# Substitutions in a nanobody directed at a bacterial ABM domain-containing protein

Target, the ABM domain-containing protein: MNIIVAGYLSIKAGKRDEFINASLEAVSQARKHPDCEDFSVSADPIDQNRVNIFEKWKSRASLDVFRAEGPDNGSFALIDAFHVAEYEIGTFCHKES

Starting nanobody (VHH): EVQLLESGGGLVQPGGSLRLSCAASGFTFSSSTMSWVRQAPGKGPEWVSGIGGSDGSTYYAASVKGRFTISRDNSKNTLYLQMNSLRAEDTAVYYCARYTSGNPSGGLGPRGQGTLVTVSS

This is the structural model for those sequences.
């Protein structure tokens, strides 16, 4: 079951570039992971304090393993609010057999 | 390998208090940023609070600031959430979660089974 993680973060004023720079290693490592189909952390072109998040993983297990790894790089302190959700891609509302 | 076990949930009246605990293992707890995330029935996860690993700084969602207090005991590998002045809208399953650089979304890291908090008169 594929997992989509999507939404955005509100970043503290003046800290967006610092946040994106702090995320670069994680993005690079995720994109090398065979079960990661996409991973992006992107500055919003309209809202200067918004960072858009998109991830696609082949399974919950692979997502959980990736999330458990890596050091705390201090980027949590730069976030003002979280507006991100997880979505399972599967048979929701599906009628075909 | 990472294990997180939440406890301390229950039924409480509005205005009441509860203290949640999270027993952690399988990682270096004392250097990890930890958070509480809650999920109300039929809704997506909502980040509640966080505590930094190295500096102990605490962070709160606006909806809980002033009512909830996050803390940790590194000698017991345990994270806490003191919830005071509880309201019906605080009803949710509460999860503790570990933040890492591999989880830039902040509130959706590895997490336990959760503990149910029900606030009802």
């Amino acid at each position: 079951m594929n997992i989509i993680v999507a939404g955005y973060l509100s970043i503290k004023a003046g800290k967006r570039d610092e946040f994106i720079n702090a995320s670069l290693e994680a993005v690079s490592q995720a994109r090398k992971h065979p079960d990661c189909e996409d991973f992006s952390v992107s500055a919003d072109p309209i809202d200067q304090n918004r960072v858009n998040i998109f991830e696609k993983w082949k399974s919950r297990a692979s997502l959980d393993v990736f999330r458990a790894e890596g050091p705390d790089n201090g980027s949590f302190a730069l976030i003002d609010a979280f507006h991100v959700a997880e979505y399972e891609i599967g048979t929701f509302c599906h009628k075909e057999s | 390998e990472v294990q997180l076990l939440e406890s301390g949930g229950g039924l409480v009246q509005p205005g009441g208090s509860l203290r949640l605990s999270c027993a952690a293992s399988g990682f270096t707890f004392s250097s990890s940023t930890m958070s509480w995330v809650r999920q109300a029935p039929g809704k997506g996860p909502e980040w509640v609070s966080g505590i930094g690993g190295s500096d102990g700084s605490t962070y709160y969602a606006a909806s809980v600031k002033g009512r909830f207090t996050i803390s940790r005991d590194n000698s017991k590998n345990t994270l806490y959430l003191q919830m005071n002045s509880l309201r019906a809208e605080d009803t949710a399953v509460y999860y503790c979660a570990r933040y890492t650089s591999g989880n830039p979304s902040g509130g959706l890291g590895p997490r336990g089974q959760g503990t149910l908090v029900t606030v009802s008169s």

Numbering is sequential along each chain and follows no antibody scheme. Residues cited from 98 upward belong to the binder's CDR3 loop, and lower numbers belong to the target unless assigned to the binder.

The site spans a helix bearing Arg67 and Ala68, the Gly70–Asn73 loop, a helical segment around Phe76, and the Phe82–Glu86 strand. CDR3 makes most of the contacts, while binder Thr33, Trp47 and Tyr59 gather around target Phe76. All structures, and all gains or losses in binding, are computed rather than measured. Each candidate is built from and compared with the template, the best design so far.

1. T33K replaces the binder's CDR1 threonine, which hydrogen-bonds to target Asp72 and rests against Phe76. The substitution is computed to be unfavorable. No reliable binding pose emerges, so the cause is uncertain, although lysine may be too long for this position.

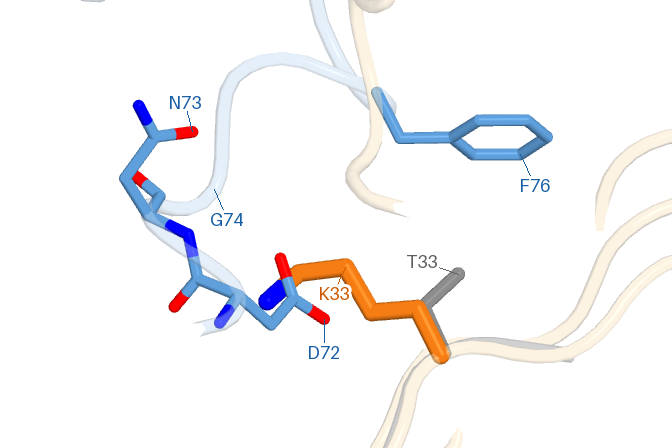
T33K, overlaid on the template's pose near target Asp72 and Phe76, with the old side chain gray, the new one orange and target residues blue. These views use one predicted model apiece and draw its polar contacts as dashes; only those that persist from model to model count as bonds in the text.

2. R98F removes an arginine that hydrogen-bonds to the backbone of target Ala68. The computed effect is unfavorable, and the candidate cannot be placed on the target with confidence. Phenylalanine's side chain cannot donate that bond, which may account for the loss.

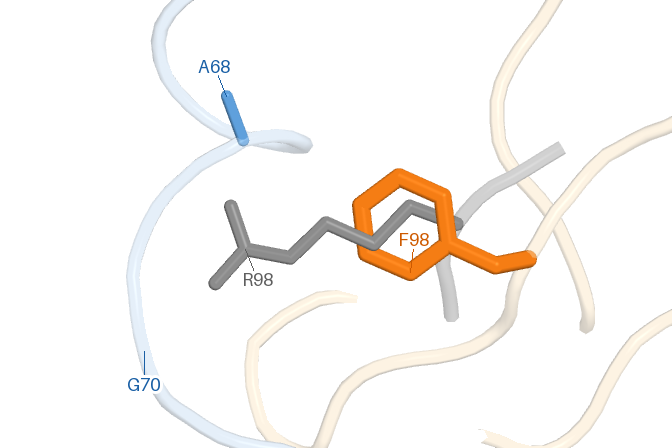
R98F beside target Ala68 and Gly70.

3. N103Q lengthens an amide side chain that lies against target Arg67. The change is computed to be neutral and is not kept. Gln103 hydrogen-bonds to Glu55 and Arg67 and touches Phe66. Binder Arg111 gains a salt bridge to Glu86 but also nears the like-charged Arg67, so gains and costs may cancel.

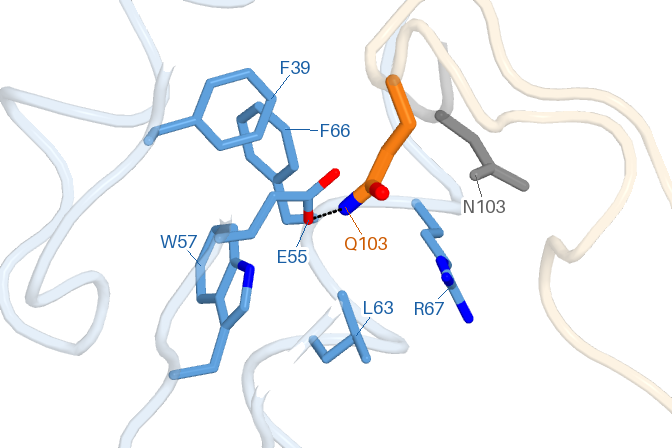
N103Q with target Glu55, Phe66 and Arg67.

4. Y99W enlarges an aromatic residue that hydrogen-bonds to target Ser75 and contacts Phe76. It is computed to be favorable and enters the template. Trp99 gives up the hydrogen bond and lies against Asp72, Ser75 and Phe76. The broader ring probably covers this surface better, though new hydrogen bonds from binder Tyr59 to target Lys12 and the Ala77 backbone may contribute.

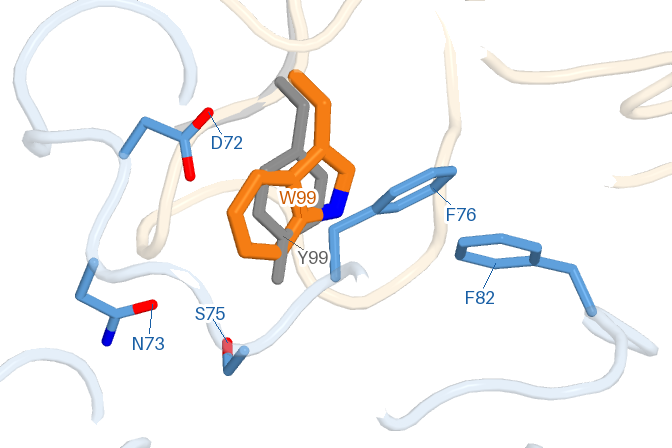
Y99W near target Asp72, Ser75 and Phe76.

5. G102Y adds a side chain where glycine only grazes target Ala26, Phe66, Arg67 and Gly70. Computed to be strongly favorable, this candidate becomes the template. Tyr102 hydrogen-bonds to Glu25 and fits among Ala26, Gln29, Phe66, Glu69, Gly70 and Pro71. The ring appears to fill a vacant space between helices and the adjoining loop, burying surface that glycine cannot reach.

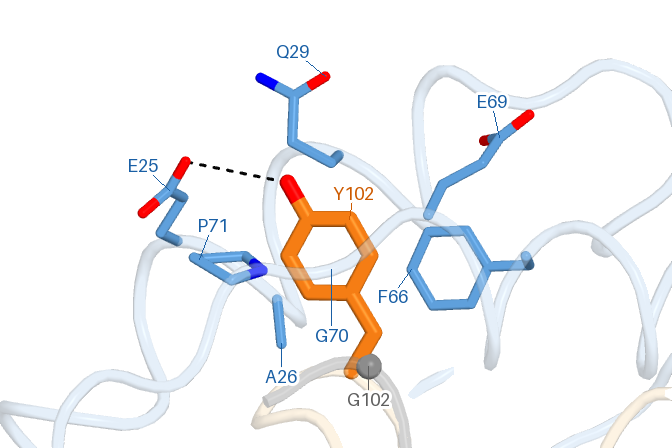
G102Y among target Glu25, Ala26, Gln29, Phe66 and Pro71.

6. W99Y/Y102F/P104F alters the tryptophan on target Asp72 and Phe76, the tyrosine bonded to Glu25, and a proline touching Phe39 and Ile53. The combination is computed to be unfavorable. Tyr99 regains the Ser75 bond, Phe102 keeps most of the ring contacts but loses the Glu25 bond, and Phe104 extends to Phe19, Ser23, Ala26 and Val41. Undoing Y99W plausibly contributes, but this candidate does not separate the effects.

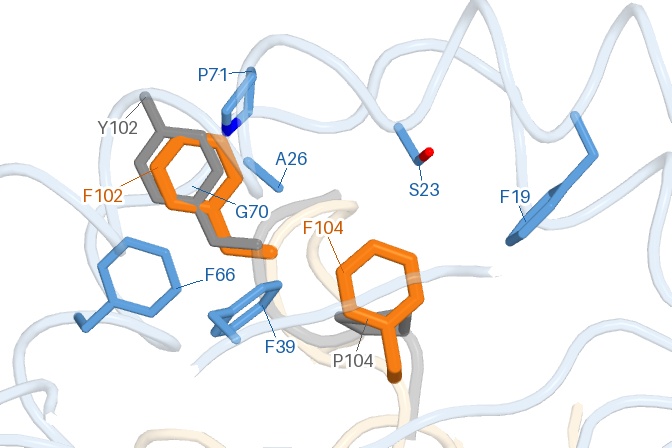
Y102F and P104F with target Phe19, Ala26, Phe39 and Phe66.

7. G106P stiffens CDR3 at a glycine in faint contact with target Phe82. The result is computed to be unfavorable. Pro106 meets Phe76 and Phe82, but Ser105 loses its hydrogen bond to Arg67 and Pro110 leaves Ala68. The restricted backbone may hold its present neighbors in poorer positions.

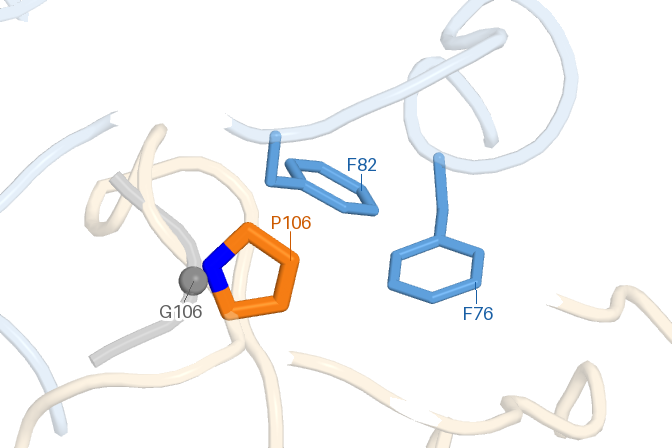
G106P beside target Phe76 and Phe82.

8. S105F replaces the serine that hydrogen-bonds to target Arg67 and touches Val84. This is computed to be strongly unfavorable. Phe105 retains only the Val84 contact, and Pro110 separates from Asp64. A bulky nonpolar ring probably fits poorly beside the charged Arg67, sacrificing a polar bond without finding new partners.

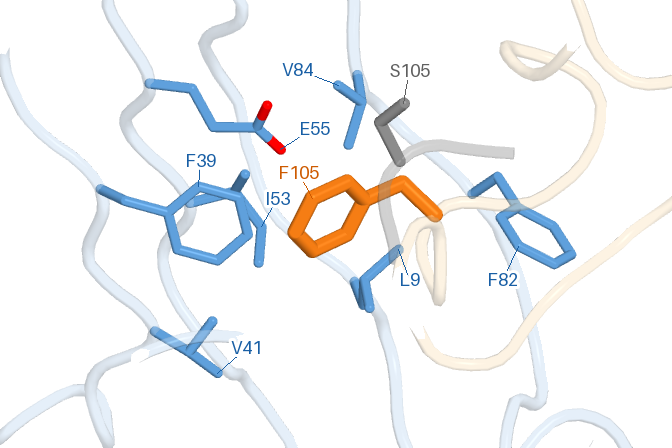
S105F near target Ile53, Glu55, Phe82 and Val84.

9. S105D puts a negative charge in place of the same serine, next to target Arg67 and Val84. The computed outcome is unfavorable. Asp105 forms a salt bridge with Arg67 and touches Val5 and Val84, but it also sits close to Glu55 and Glu86. Repulsion from these carboxylates, together with the lost contact between Pro104 and Ile53, may outweigh the bridge.

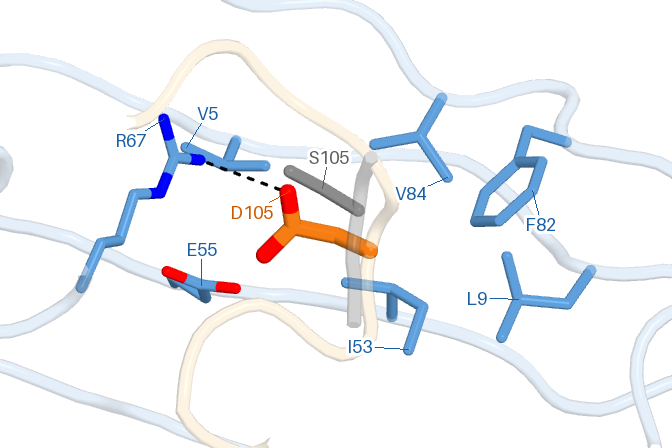
S105D with target Glu55, Arg67 and Val84.

10. W99Y/S105D/G107S changes the tryptophan on target Asp72 and Phe76, the serine bonded to Arg67, and a glycine that skims Arg67 and Glu86. Together they are computed to be strongly unfavorable. Tyr99 bonds to Ser75 and Ser107 to Arg67 and Glu86, while Asp105 again pairs with Arg67 near Glu55. Tyr102 loses its Glu25 bond. The added polar contacts seemingly cannot offset the smaller ring at 99 and the charge repulsion, though no single cause is isolated.

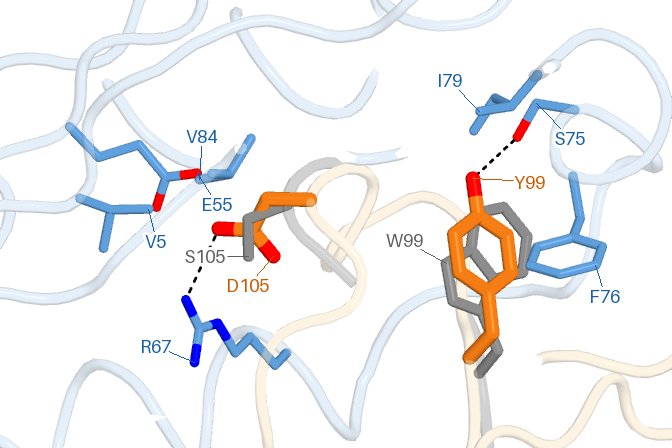
S105D and W99Y with target Glu55, Arg67, Ser75 and Phe76.

11. W99Y/P104L/S105D combines the same changes at 99 and 105 with replacement of the proline on target Phe39 and Ile53. This candidate is computed to be unfavorable. Tyr99 bonds to Ser75, Leu104 merely keeps proline's partners, and Asp105 bridges to Arg67 near the like-charged Glu86. Asn103 and the Leu108 backbone lose their hydrogen bonds to Arg67, suggesting a less well seated loop.

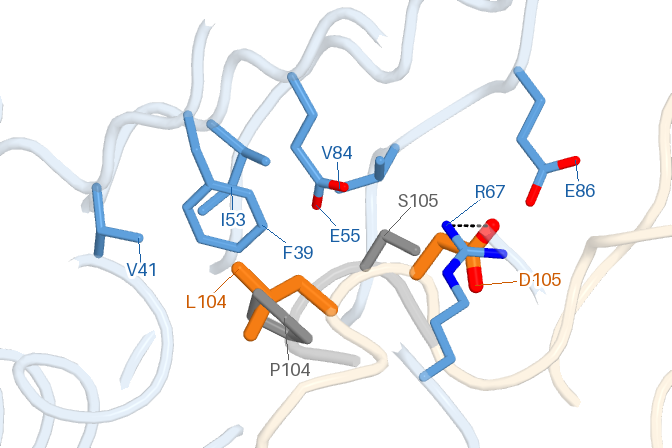
P104L and S105D with target Phe39, Ile53, Arg67 and Glu86.

12. P104F alone exchanges that proline, on target Phe39 and Ile53, for an aromatic residue. Its effect is computed to be unfavorable. Phe104 adds contacts with Phe19, Ser23, Ala26 and Val41, and Ser105 gains a bond to Glu86, but Asn103 loses its bond to Arg67. Proline's shaping of the loop may matter more than extra hydrophobic contact.

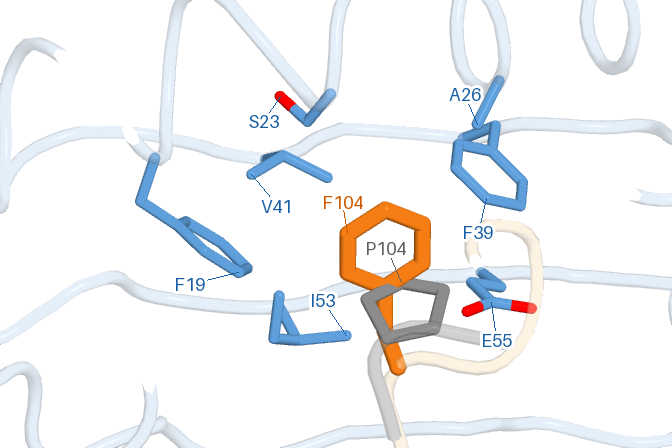
P104F among target Phe19, Phe39, Val41 and Ile53.

13. T33R replaces the binder threonine that touches target Phe76 and bonds to Asp72 through both backbone and side chain. The substitution is computed to be unfavorable. Arg33 trades those bonds for a salt bridge to Asp72 and contacts Gly74 and Phe76. Binder Trp47 leaves Phe76, Trp99 leaves Asp72, and Tyr102 loses its Glu25 bond. A long cationic side chain probably crowds this patch, which would also fit the lysine result.

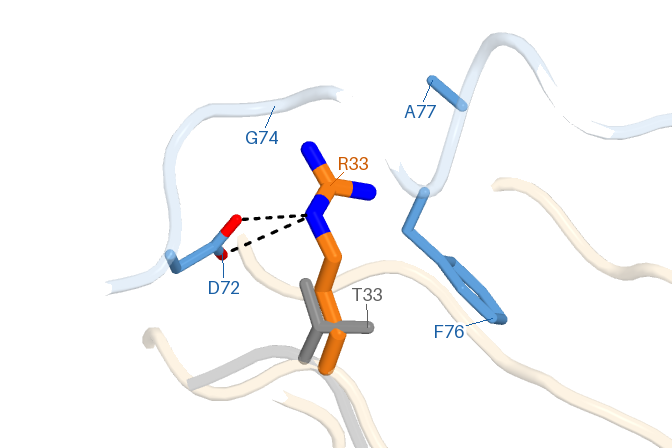
T33R near target Asp72, Gly74 and Phe76.

14. W99H/S101I/G109H changes the tryptophan on target Asp72 and Phe76, a serine that bonds to the Pro71 backbone and touches Asn73, and a glycine marginally contacting Asp64 and Arg67. The set is computed to be strongly unfavorable. It yields no dependable pose, so contacts cannot show which substitution is responsible.

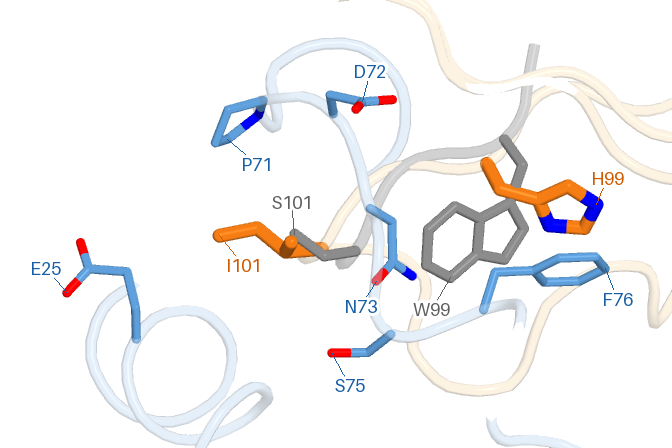
S101I and W99H with target Pro71, Asp72, Asn73 and Phe76.

15. S105D/G106P/G107S rewrites the serine on target Arg67 and Val84 along with the glycines that brush Phe82, Arg67 and Glu86. The combination is computed to be favorable, and all three substitutions join the template. Asp105 now hydrogen-bonds to the Val84 backbone and touches Phe82, with neither the Arg67 salt bridge nor the nearby like charges. Pro106 lies on Phe76 and Phe82, Leu108 gains contact with Val84 and Glu86, and Ser107 has no persistent partner. Because S105D and G106P are each unfavorable alone, the gain appears cooperative, perhaps with proline turning the aspartate toward the strand. The contribution of Ser107 is unresolved.

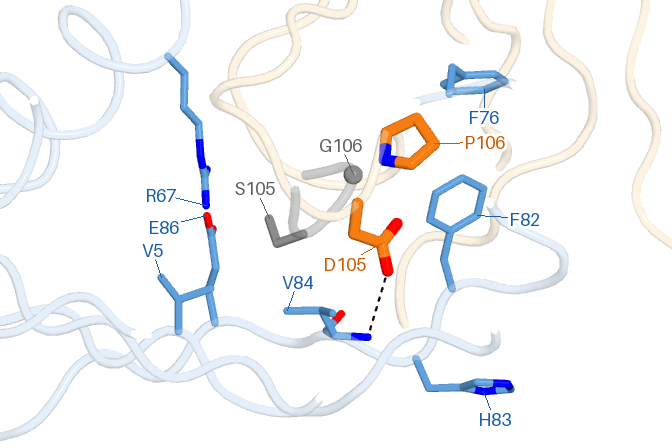
S105D and G106P with target Phe76, Phe82 and Val84.

16. T100Q replaces a threonine that hydrogen-bonds to the target's Arg67 backbone and touches Gly70. The change is computed to be unfavorable. Gln100 bonds to the Ala68 backbone instead, Arg98 loses its own bond there, and Ser101 loses its backbone pairing with Pro71 and its contact with Asn73. The longer side chain seems to displace its neighbors.

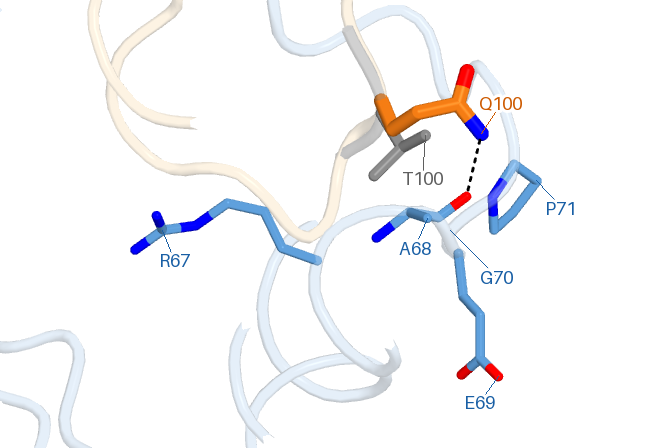
T100Q beside target Arg67, Ala68, Gly70 and Pro71.

17. S35V alters a binder CDR1 serine that scarcely reaches target Phe76. Predicted binding is about the same, and the template stands. Val35 contacts Phe76, while Trp99 leaves Asp72 and Tyr102 loses its Glu25 bond, possibly an even exchange.

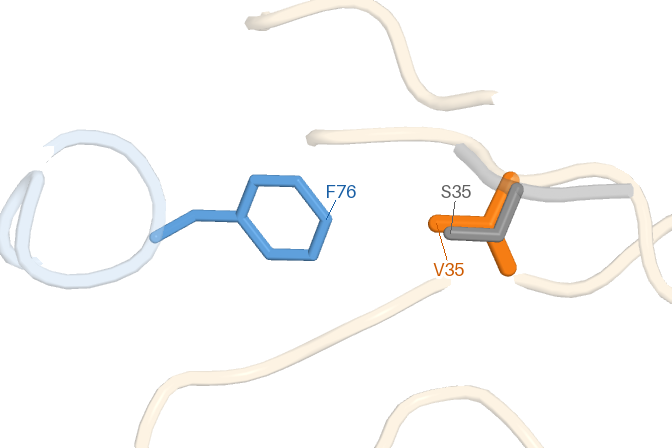
S35V next to target Phe76.

18. G53H adds a side chain to the binder's CDR2, where glycine lightly contacts target Asp72. It is computed to be neutral and is not retained. Binder His53 hydrogen-bonds to Asp72, a gain that may only repay the cost of removing water from both groups.

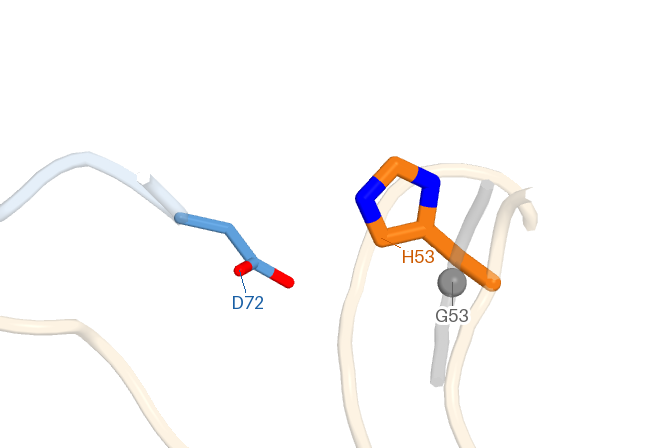
G53H next to target Asp72.

The best design overall is candidate 15, which carries Y99W/G102Y/S105D/G106P/G107S. Its modelled interface is confident, and its binding is computed to be far more favorable than that of the starting nanobody.

Final sequence: EVQLLESGGGLVQPGGSLRLSCAASGFTFSSSTMSWVRQAPGKGPEWVSGIGGSDGSTYYAASVKGRFTISRDNSKNTLYLQMNSLRAEDTAVYYCARWTSYNPDPSLGPRGQGTLVTVSS

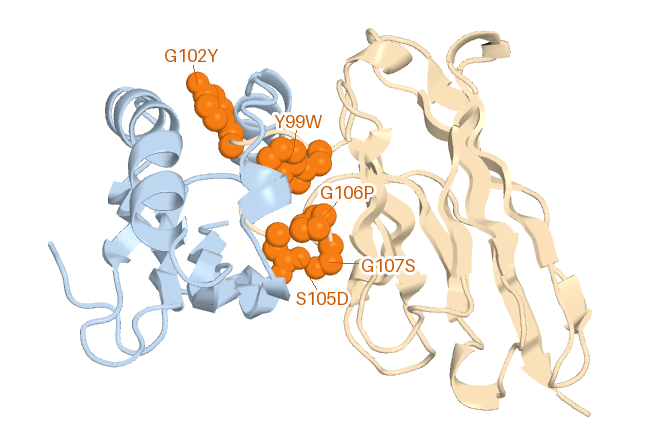
The final complex, with the target pale blue, the binder pale orange and side chains that differ from the start as orange spheres.

The predictions favor large aromatic side chains at two CDR3 positions: tyrosine at 102, between target Ala26, Phe66 and Pro71, and tryptophan at 99, over Asp72 and Phe76. Binder Trp47, Tyr59 and Pro106 complete the cover of Phe76. They also favor keeping binder Thr33 against Asp72, and Arg98, Thr100 and Ser101 as hydrogen-bond partners for the target backbone from Arg67 to Pro71. Along the Phe82–Glu86 strand, they favor retaining Pro104 and introducing Asp105, Pro106 and Ser107 together.

They disfavor long cationic residues at binder position 33, phenylalanine at 98, 104 or 105, glutamine at 100, and either Asp105 or Pro106 without the other. On this target, an added salt bridge or hydrophobic contact often brings no predicted benefit when it unsettles neighboring interactions or places a carboxylate near Glu55 or Glu86.